# Minibinder design against a VRR-NUC domain

A leucine on one of the target's helices sits at the center of this site, ringed by the binder's hydrophobic side chains. The target is a VRR-NUC domain-containing protein from the Terrabacteria group, possibly a single domain of it, and the binder has 93 residues. Every structure and binding outcome here is computed, and none is measured.

Target: MPKQIDHNQPEIVAALRAAGATVQHLHEVGKGCPDLLVGFRGVNYLLEIKNPNTKGKLTPAEAGWHLMWCGSSMIVNSIDEALAAIGALA

Starting binder: DEEEEFLKSFVSIIRRIMLKALRTAIERQGEPNADELLDQLESKFSRVFDRVEVDTIDDLLELLDAFGDAFSEFDPNYKEMFGILKELVKEYQ

Co-folded model of the target and the binder:
């Protein structure tokens, strides 16, 4: 069963690209991996996309992934949060 | 009510075990910014556990499976340890 895609994910991806970021979807990796790999101004970001319809809850797999990951990862609920997470929001 | 207290206590135990494992790993690395990394770890644990919902025994069993799989990246023994914890939870039922 593929990971459920958040309803606002396409809008967030479009906004990130419009800001000049490159975006790679990661939904096929599984095992709780975040939704997006985002490249912006020489830096890589891992973003987990949540919306109000899911109340921002993490699945058990997502929780385990974020806890074990020794690098940066972020959970964002909106376009503004996604842009802020990569430093594209003034 | 009694089940709710069991779930909360068990989740708290899991959180402490995982946090101690990661703190130990960071401290062994000898990094000059270890204090900053430990603070970031504490903050991440808070953010992640605030987004985890464990309402039933089945939710707890799913969590133990997921955490065992994730933390086997550090040491395969974590999968075995979480498996033992899972068996203890099943005896509560």

That leucine is target L67, in a helix spanning P60 to M68. Binder helices 2 and 3 cover it, and helix 2 also reaches target L58 and I75. Edits always refer to the binder, and each variant is compared with the parent, the best design so far.

## Around the target helix

R51W/A70V edits an arginine that hydrogen-bonds to the backbone of target G56 and L58 and rests on L58 and I75, plus an alanine against target G64 and M68. The variant is predicted to lose much of its affinity. No reliable complex emerges, and either larger group could be crowding the interface.

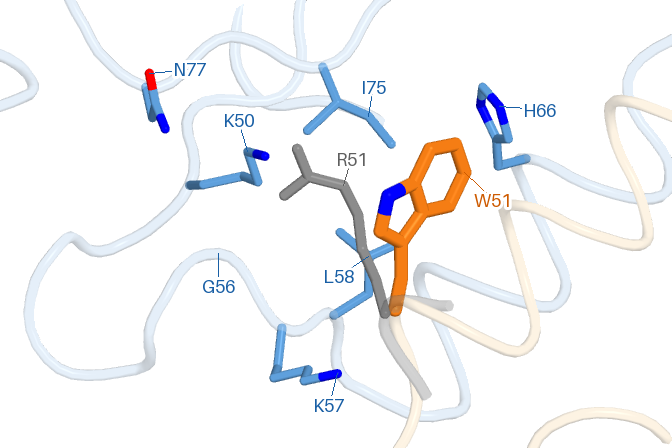
R51W near target G56, L58 and I75, with the old side chain gray, the new one orange and target residues blue. Dashes in these pictures mark polar contacts in a single prediction; the description keeps to bonds found in a majority of the models.

F45Y/A66W changes residues lying against target L67 and P60, respectively. Judged against the parent, it confers greatly diminished predicted binding. The binder has no dependable placement, perhaps because a hydroxyl suits the leucine pocket poorly or an indole cannot fit beside the proline.

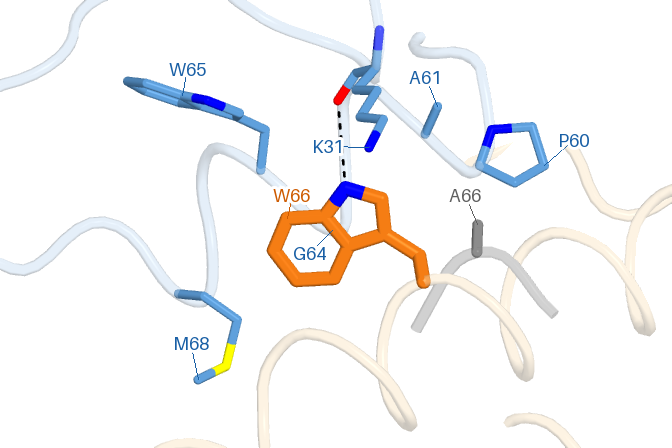
A66W beside target P60, A61 and G64.

K44H/L63I replaces a lysine that touches target L67 and bonds to the backbone of H66 and W69, and a leucine on target P60. Were the binder to take on both, the expected result would be a large loss of binding. Its position becomes uncertain; histidine may lack the lysine's reach, though L63I could also contribute.

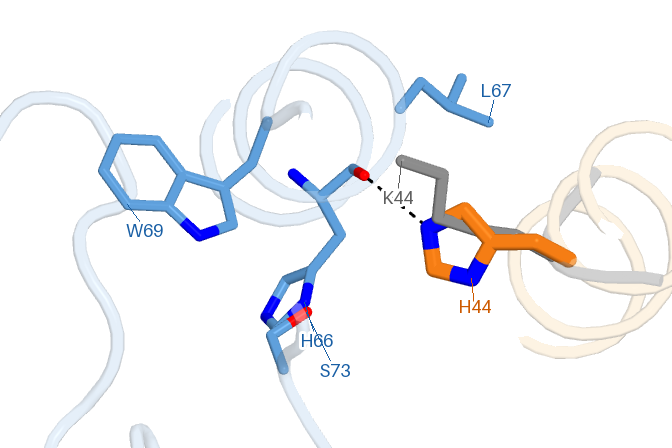
K44H near target H66, L67 and W69.

M18F/A70V alters a methionine touching target L67 and the alanine facing target G64 and M68. In the parent, the pair shifts modelled binding very unfavorably, leaving no trustworthy complex. A70V is now common to two losses, which suggests tight space without isolating it.

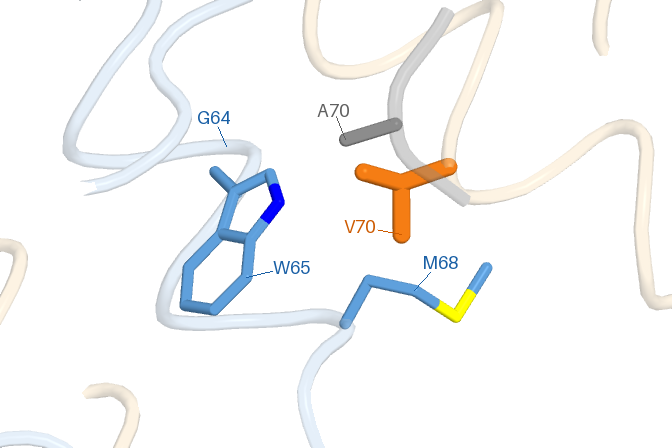
A70V facing target G64, W65 and M68.

## Helix 2 and the edges of the site

R47V/R51Y changes an arginine with no steady target contact and the arginine at target G56, L58 and I75. The predicted verdict is favorable, and this variant becomes the parent. Binder Y51 gives up the G56 bond but keeps the backbone bond to L58 and lies against target K50, L58 and I75, while V47 grazes I75. Elsewhere, binder I26 and L41 reach target C70, and K44 gains a backbone bond to target G71. A ring plausibly suits this largely hydrophobic patch, and shedding positive charge near target K50 may help, but the edits are not tested apart.

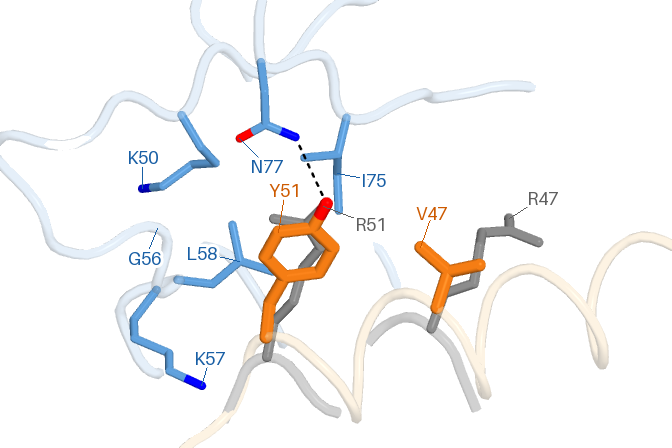
R51Y and R47V near target K50, L58 and I75.

E53L/F71H edits a loop glutamate against target K57 and a phenylalanine on target L67 and M68. The complex is predicted to form far less readily, and no convincing arrangement appears. Losing an acid beside a lysine and putting a polar ring in a hydrophobic patch are both possible causes.

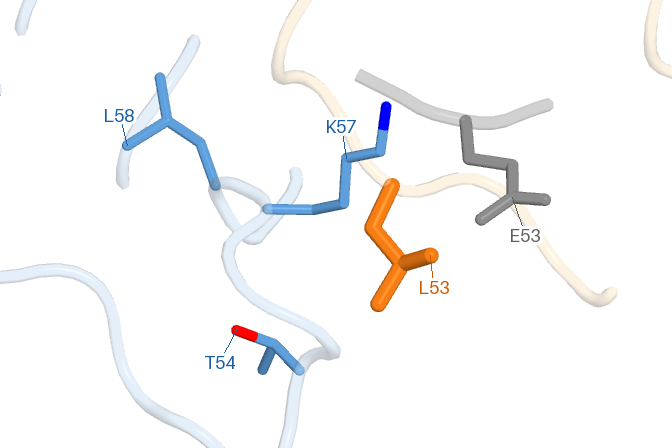
E53L beside target T54, K57 and L58.

A70L/E73Q changes the alanine over target G64 and M68 and a glutamate now touching M68. This variant is expected to lose affinity heavily. Its docking is unresolved, consistent with too little room for leucine, although E73Q may share the blame.

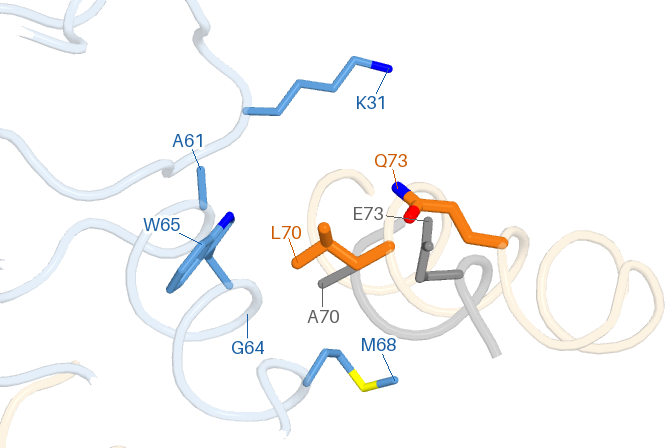
A70L and E73Q near target G64, W65 and M68.

K44F/A70G edits that same alanine and the lysine, which now bonds to target S73 and the backbone of H66, W69 and G71. Against the parent, computed binding is severely diminished, with no credible bound structure. Phenylalanine cannot donate those hydrogen bonds, and glycine may loosen helix 3.

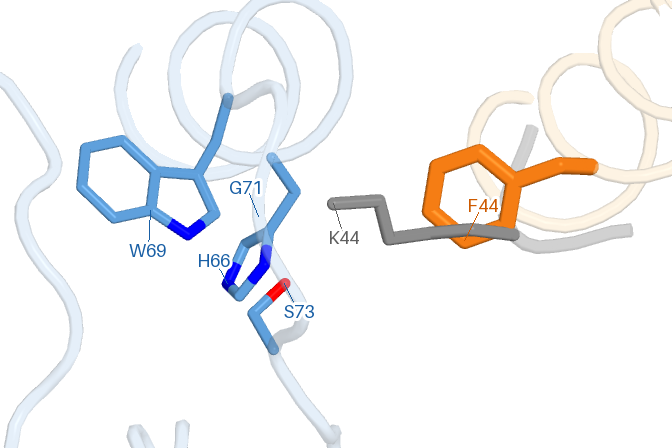
K44F near target H66, W69, G71 and S73.

V48N/E53Q replaces a valine on target A63 and L67 and the glutamate at target K57. Adopting both brings a large predicted loss of binding. Binder N48 keeps L67 but loses A63, Q53 stays on K57, and K44 loses its bond to target H66. An amide probably fits poorly in the valine's nonpolar seat, and the lost charge could also matter.

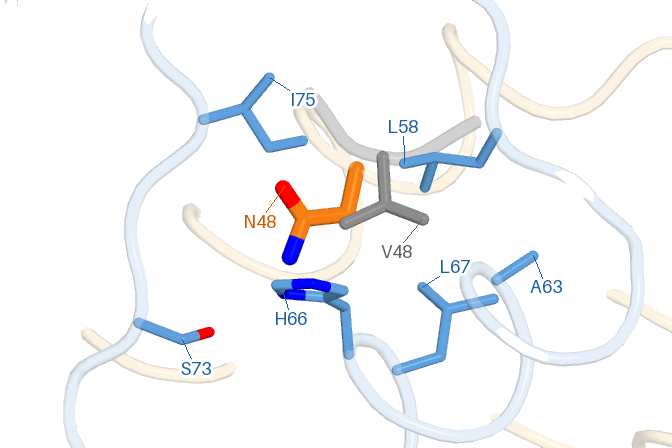
V48N among target L58, A63 and L67.

## The helix end and the L67 pocket

F74R/N77A changes a phenylalanine on target M68 and C70 and a helix 4 asparagine with no steady target contact. The pair shifts predicted binding favorably and joins R47V/R51Y in the parent. Binder R74 still lies on M68 and adds a hydrogen bond to its backbone, while A77 stays off the interface. The C70 contacts disappear, including those of binder I26 and L41, and binder A70 leaves M68. Carbonyls at a helix's C-terminal end suit a positive donor, which may explain the gain, though N77A could help within the binder.

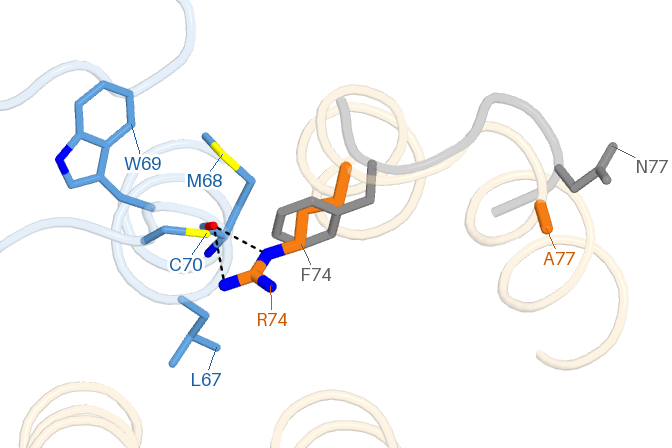
F74R and N77A, with target L67, M68, W69 and C70.

K44Q/F45I edits the lysine bonded to target H66, W69, G71 and S73, and a phenylalanine on target L67. The modelled verdict is strongly unfavorable. Binder Q44 bonds to G71 and S73 and touches S72, but lets go of H66 and W69. Binder I45 still meets L67, and R74 gains a bond to that residue's backbone. A neutral amide seems a poor substitute for lysine here, though the lost ring may count too.

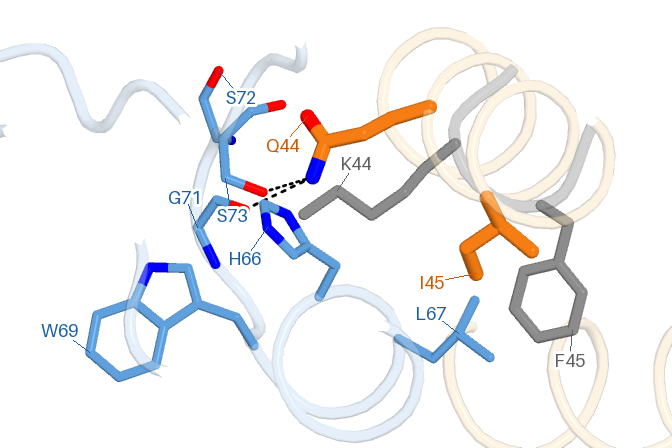
K44Q and F45I near target H66, L67, W69 and S73.

K44Q/D55E pairs the same lysine edit with one at a loop aspartate that has no steady target contact. The complex is expected to form much less readily. Binder Q44 again bonds to the backbone of target G71 and S73 while missing H66 and W69. Added contacts from binder I26 to target C70 and R74 to target L67 do not compensate. Since E55 stays off the interface, the missing lysine is the likelier cause.

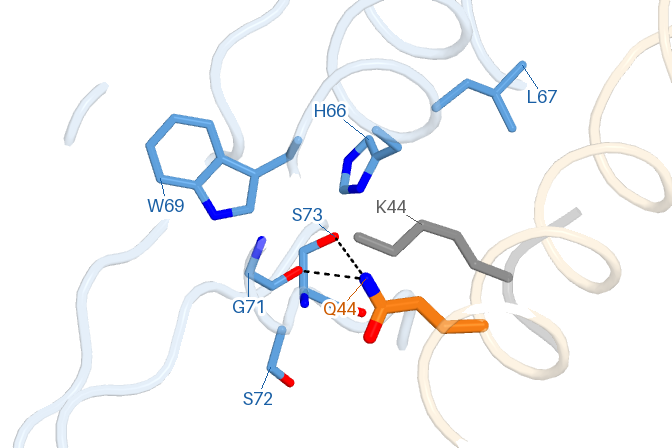
K44Q near target H66, W69, G71 and S73.

V52I/M81L changes a loop valine that only brushes target A63 and a methionine without steady target contact. The variant is predicted to keep about the parent's affinity and is not carried forward. Binder I52 settles onto A63 and L81 stays clear of the target, so the closer contact brings no evident benefit.

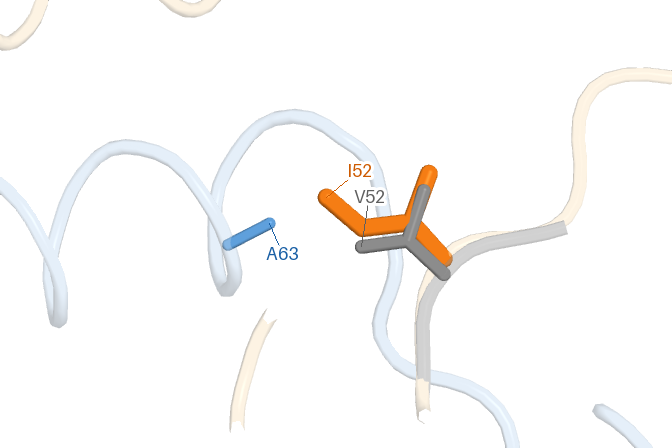
V52I beside target A63.

F45I/F71L replaces two phenylalanines on target L67, the second also touching M68. Relative to the parent, it confers far weaker predicted binding. Binder I45 retains L67, but L71 holds only M68. Binder L22 now reaches L67, while K44 loses target G71 and S73, and E73 loses M68. The smaller side chains probably reshape the pocket enough to disturb its neighbors.

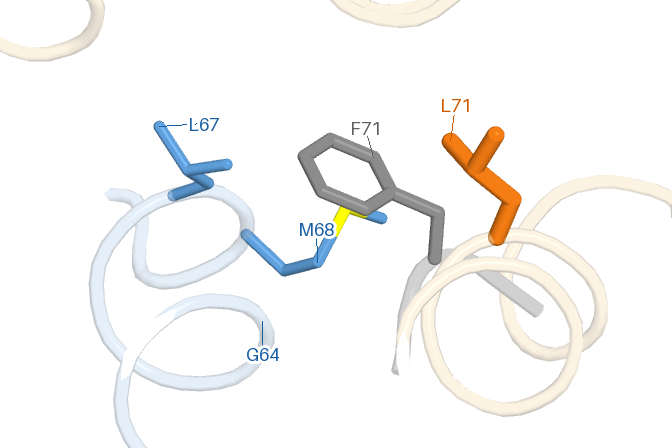
F71L near target G64, L67 and M68.

## The L58 patch and its surroundings

Y51F/F67Y edits the tyrosine on target K50, L58 and I75, which in this parent also hydrogen-bonds to target N77, and a phenylalanine over target A63, G64 and L67. The expected result is a steep loss of binding, with no well-defined complex. One edit removes a bonded hydroxyl and the other adds one to a nonpolar contact, and either could be costly.

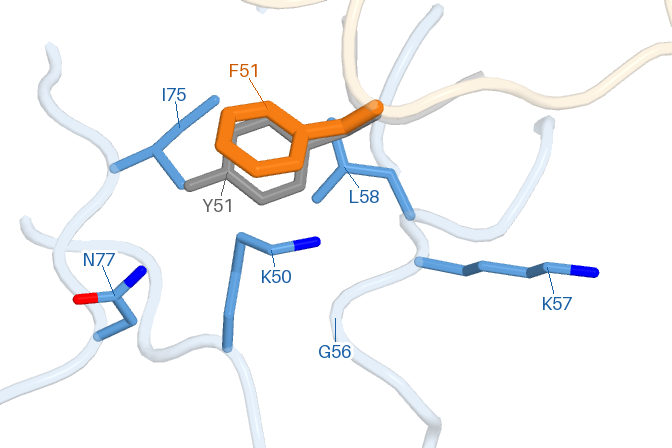
Y51F near target K50, L58, I75 and N77.

L22N/E53R changes a leucine that just reaches target L67 and the glutamate at target K57. Together they shift computed binding unfavorably, though less than the other losses. Binder N22 bonds to the L67 backbone, R53 stays against K57, and V47 and Y51 add contact with target I75 and G56, respectively. The contacts do not explain the decline; like charges at K57 or a polar residue in the binder's core might.

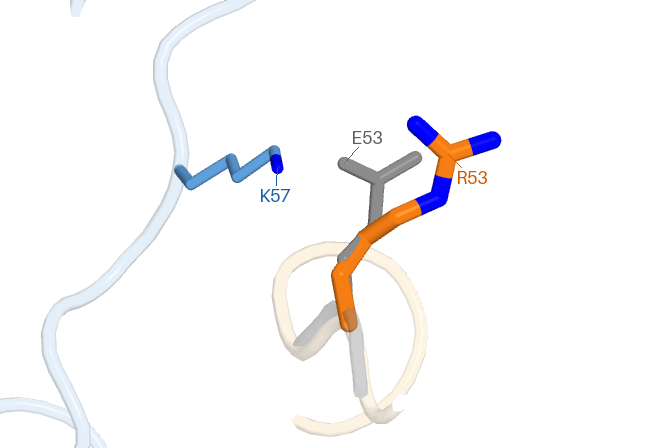
E53R beside target K57.

V48M/F49V edits the valine on target L58, A63 and L67 and a phenylalanine on L67. The predicted verdict is very unfavorable. Binder M48 keeps only A63, V49 has no steady target contact, and K44 loses target S73. Both edited positions let go of the central leucine, a likely source of the loss.

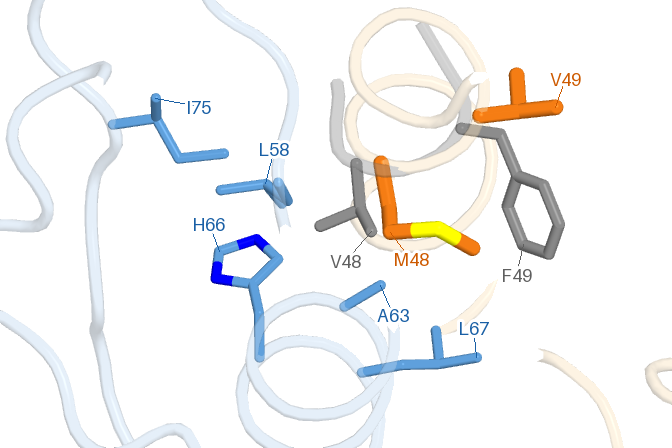
V48M and F49V near target L58, A63 and L67.

K44D/R74N replaces the lysine bonded to target H66, W69, G71 and S73 and the arginine bonded to target M68. In the model, the complex forms far less readily and has no reliable geometry. Both replacements are shorter, and aspartate would present negative charge to backbone carbonyls.

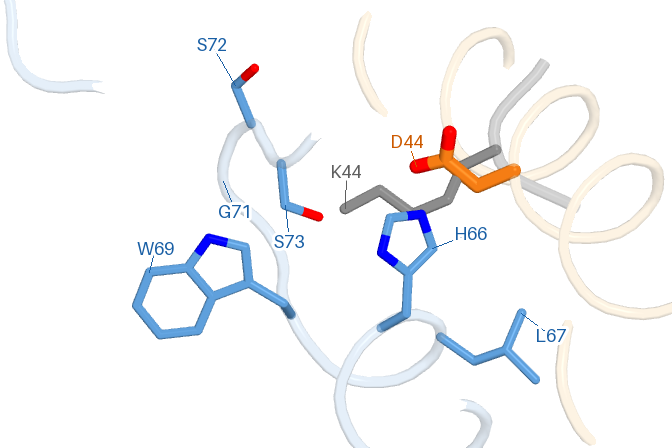
K44D near target H66, W69, G71 and S73.

Y51F/E62I changes the tyrosine at target K50, L58, I75 and N77 and a glutamate on target P60. The variant is predicted to lose a great deal of affinity. Binder F51 keeps L58 and I75 but loses K50 and N77, I62 stays on P60, and K44 loses target S73. Both Y51F variants suggest that the hydroxyl matters, though neither isolates it.

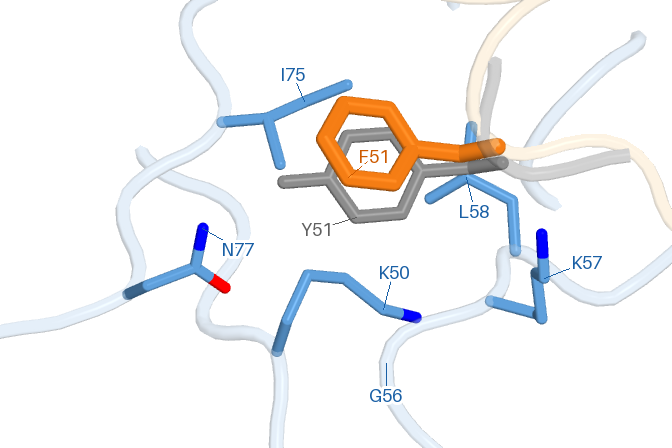
Y51F with target K50, L58, I75 and N77.

## What the target wants

The best design carries R47V/R51Y/F74R/N77A. It is predicted to bind far better than the start, and its interface is modelled with confidence.

Final binder: DEEEEFLKSFVSIIRRIMLKALRTAIERQGEPNADELLDQLESKFSVVFDYVEVDTIDDLLELLDAFGDAFSERDPAYKEMFGILKELVKEYQ

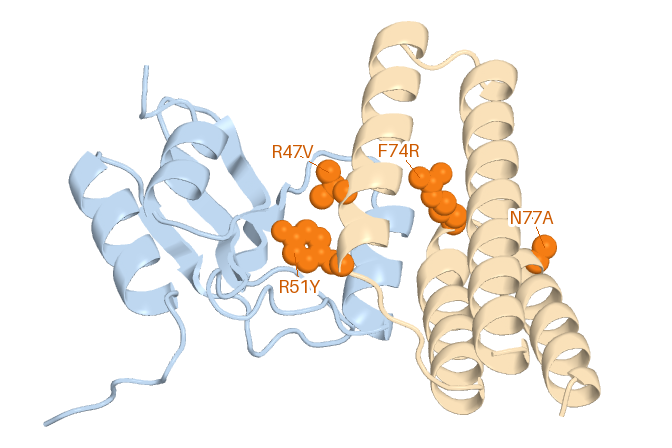
The final complex, with the target pale blue, the binder pale orange and side chains that differ from the start as orange spheres.

Because every variant pairs two edits, preferences at single positions are inferences. The predictions favor a hydrophobic pocket around target L67, built from binder V48 and phenylalanines at 45, 49, 67 and 71. They favor long, positive hydrogen-bond donors at the end of the target helix: binder K44 for target H66, W69, G71 and S73, and binder R74 for target M68. At binder position 51 they favor tyrosine, with its ring on target K50, L58 and I75 and its hydroxyl available to target N77.

At the edges, the favored design keeps binder E53 beside target K57, binder E62, L63 and A66 over target P60, and a small alanine at 70 against target G64. The predictions argue against replacing K44, enlarging A66 or A70, and shrinking the pocket's rings or making its lining polar. Extra contacts alone are a poor guide, since several variants add them and are still predicted to bind less well.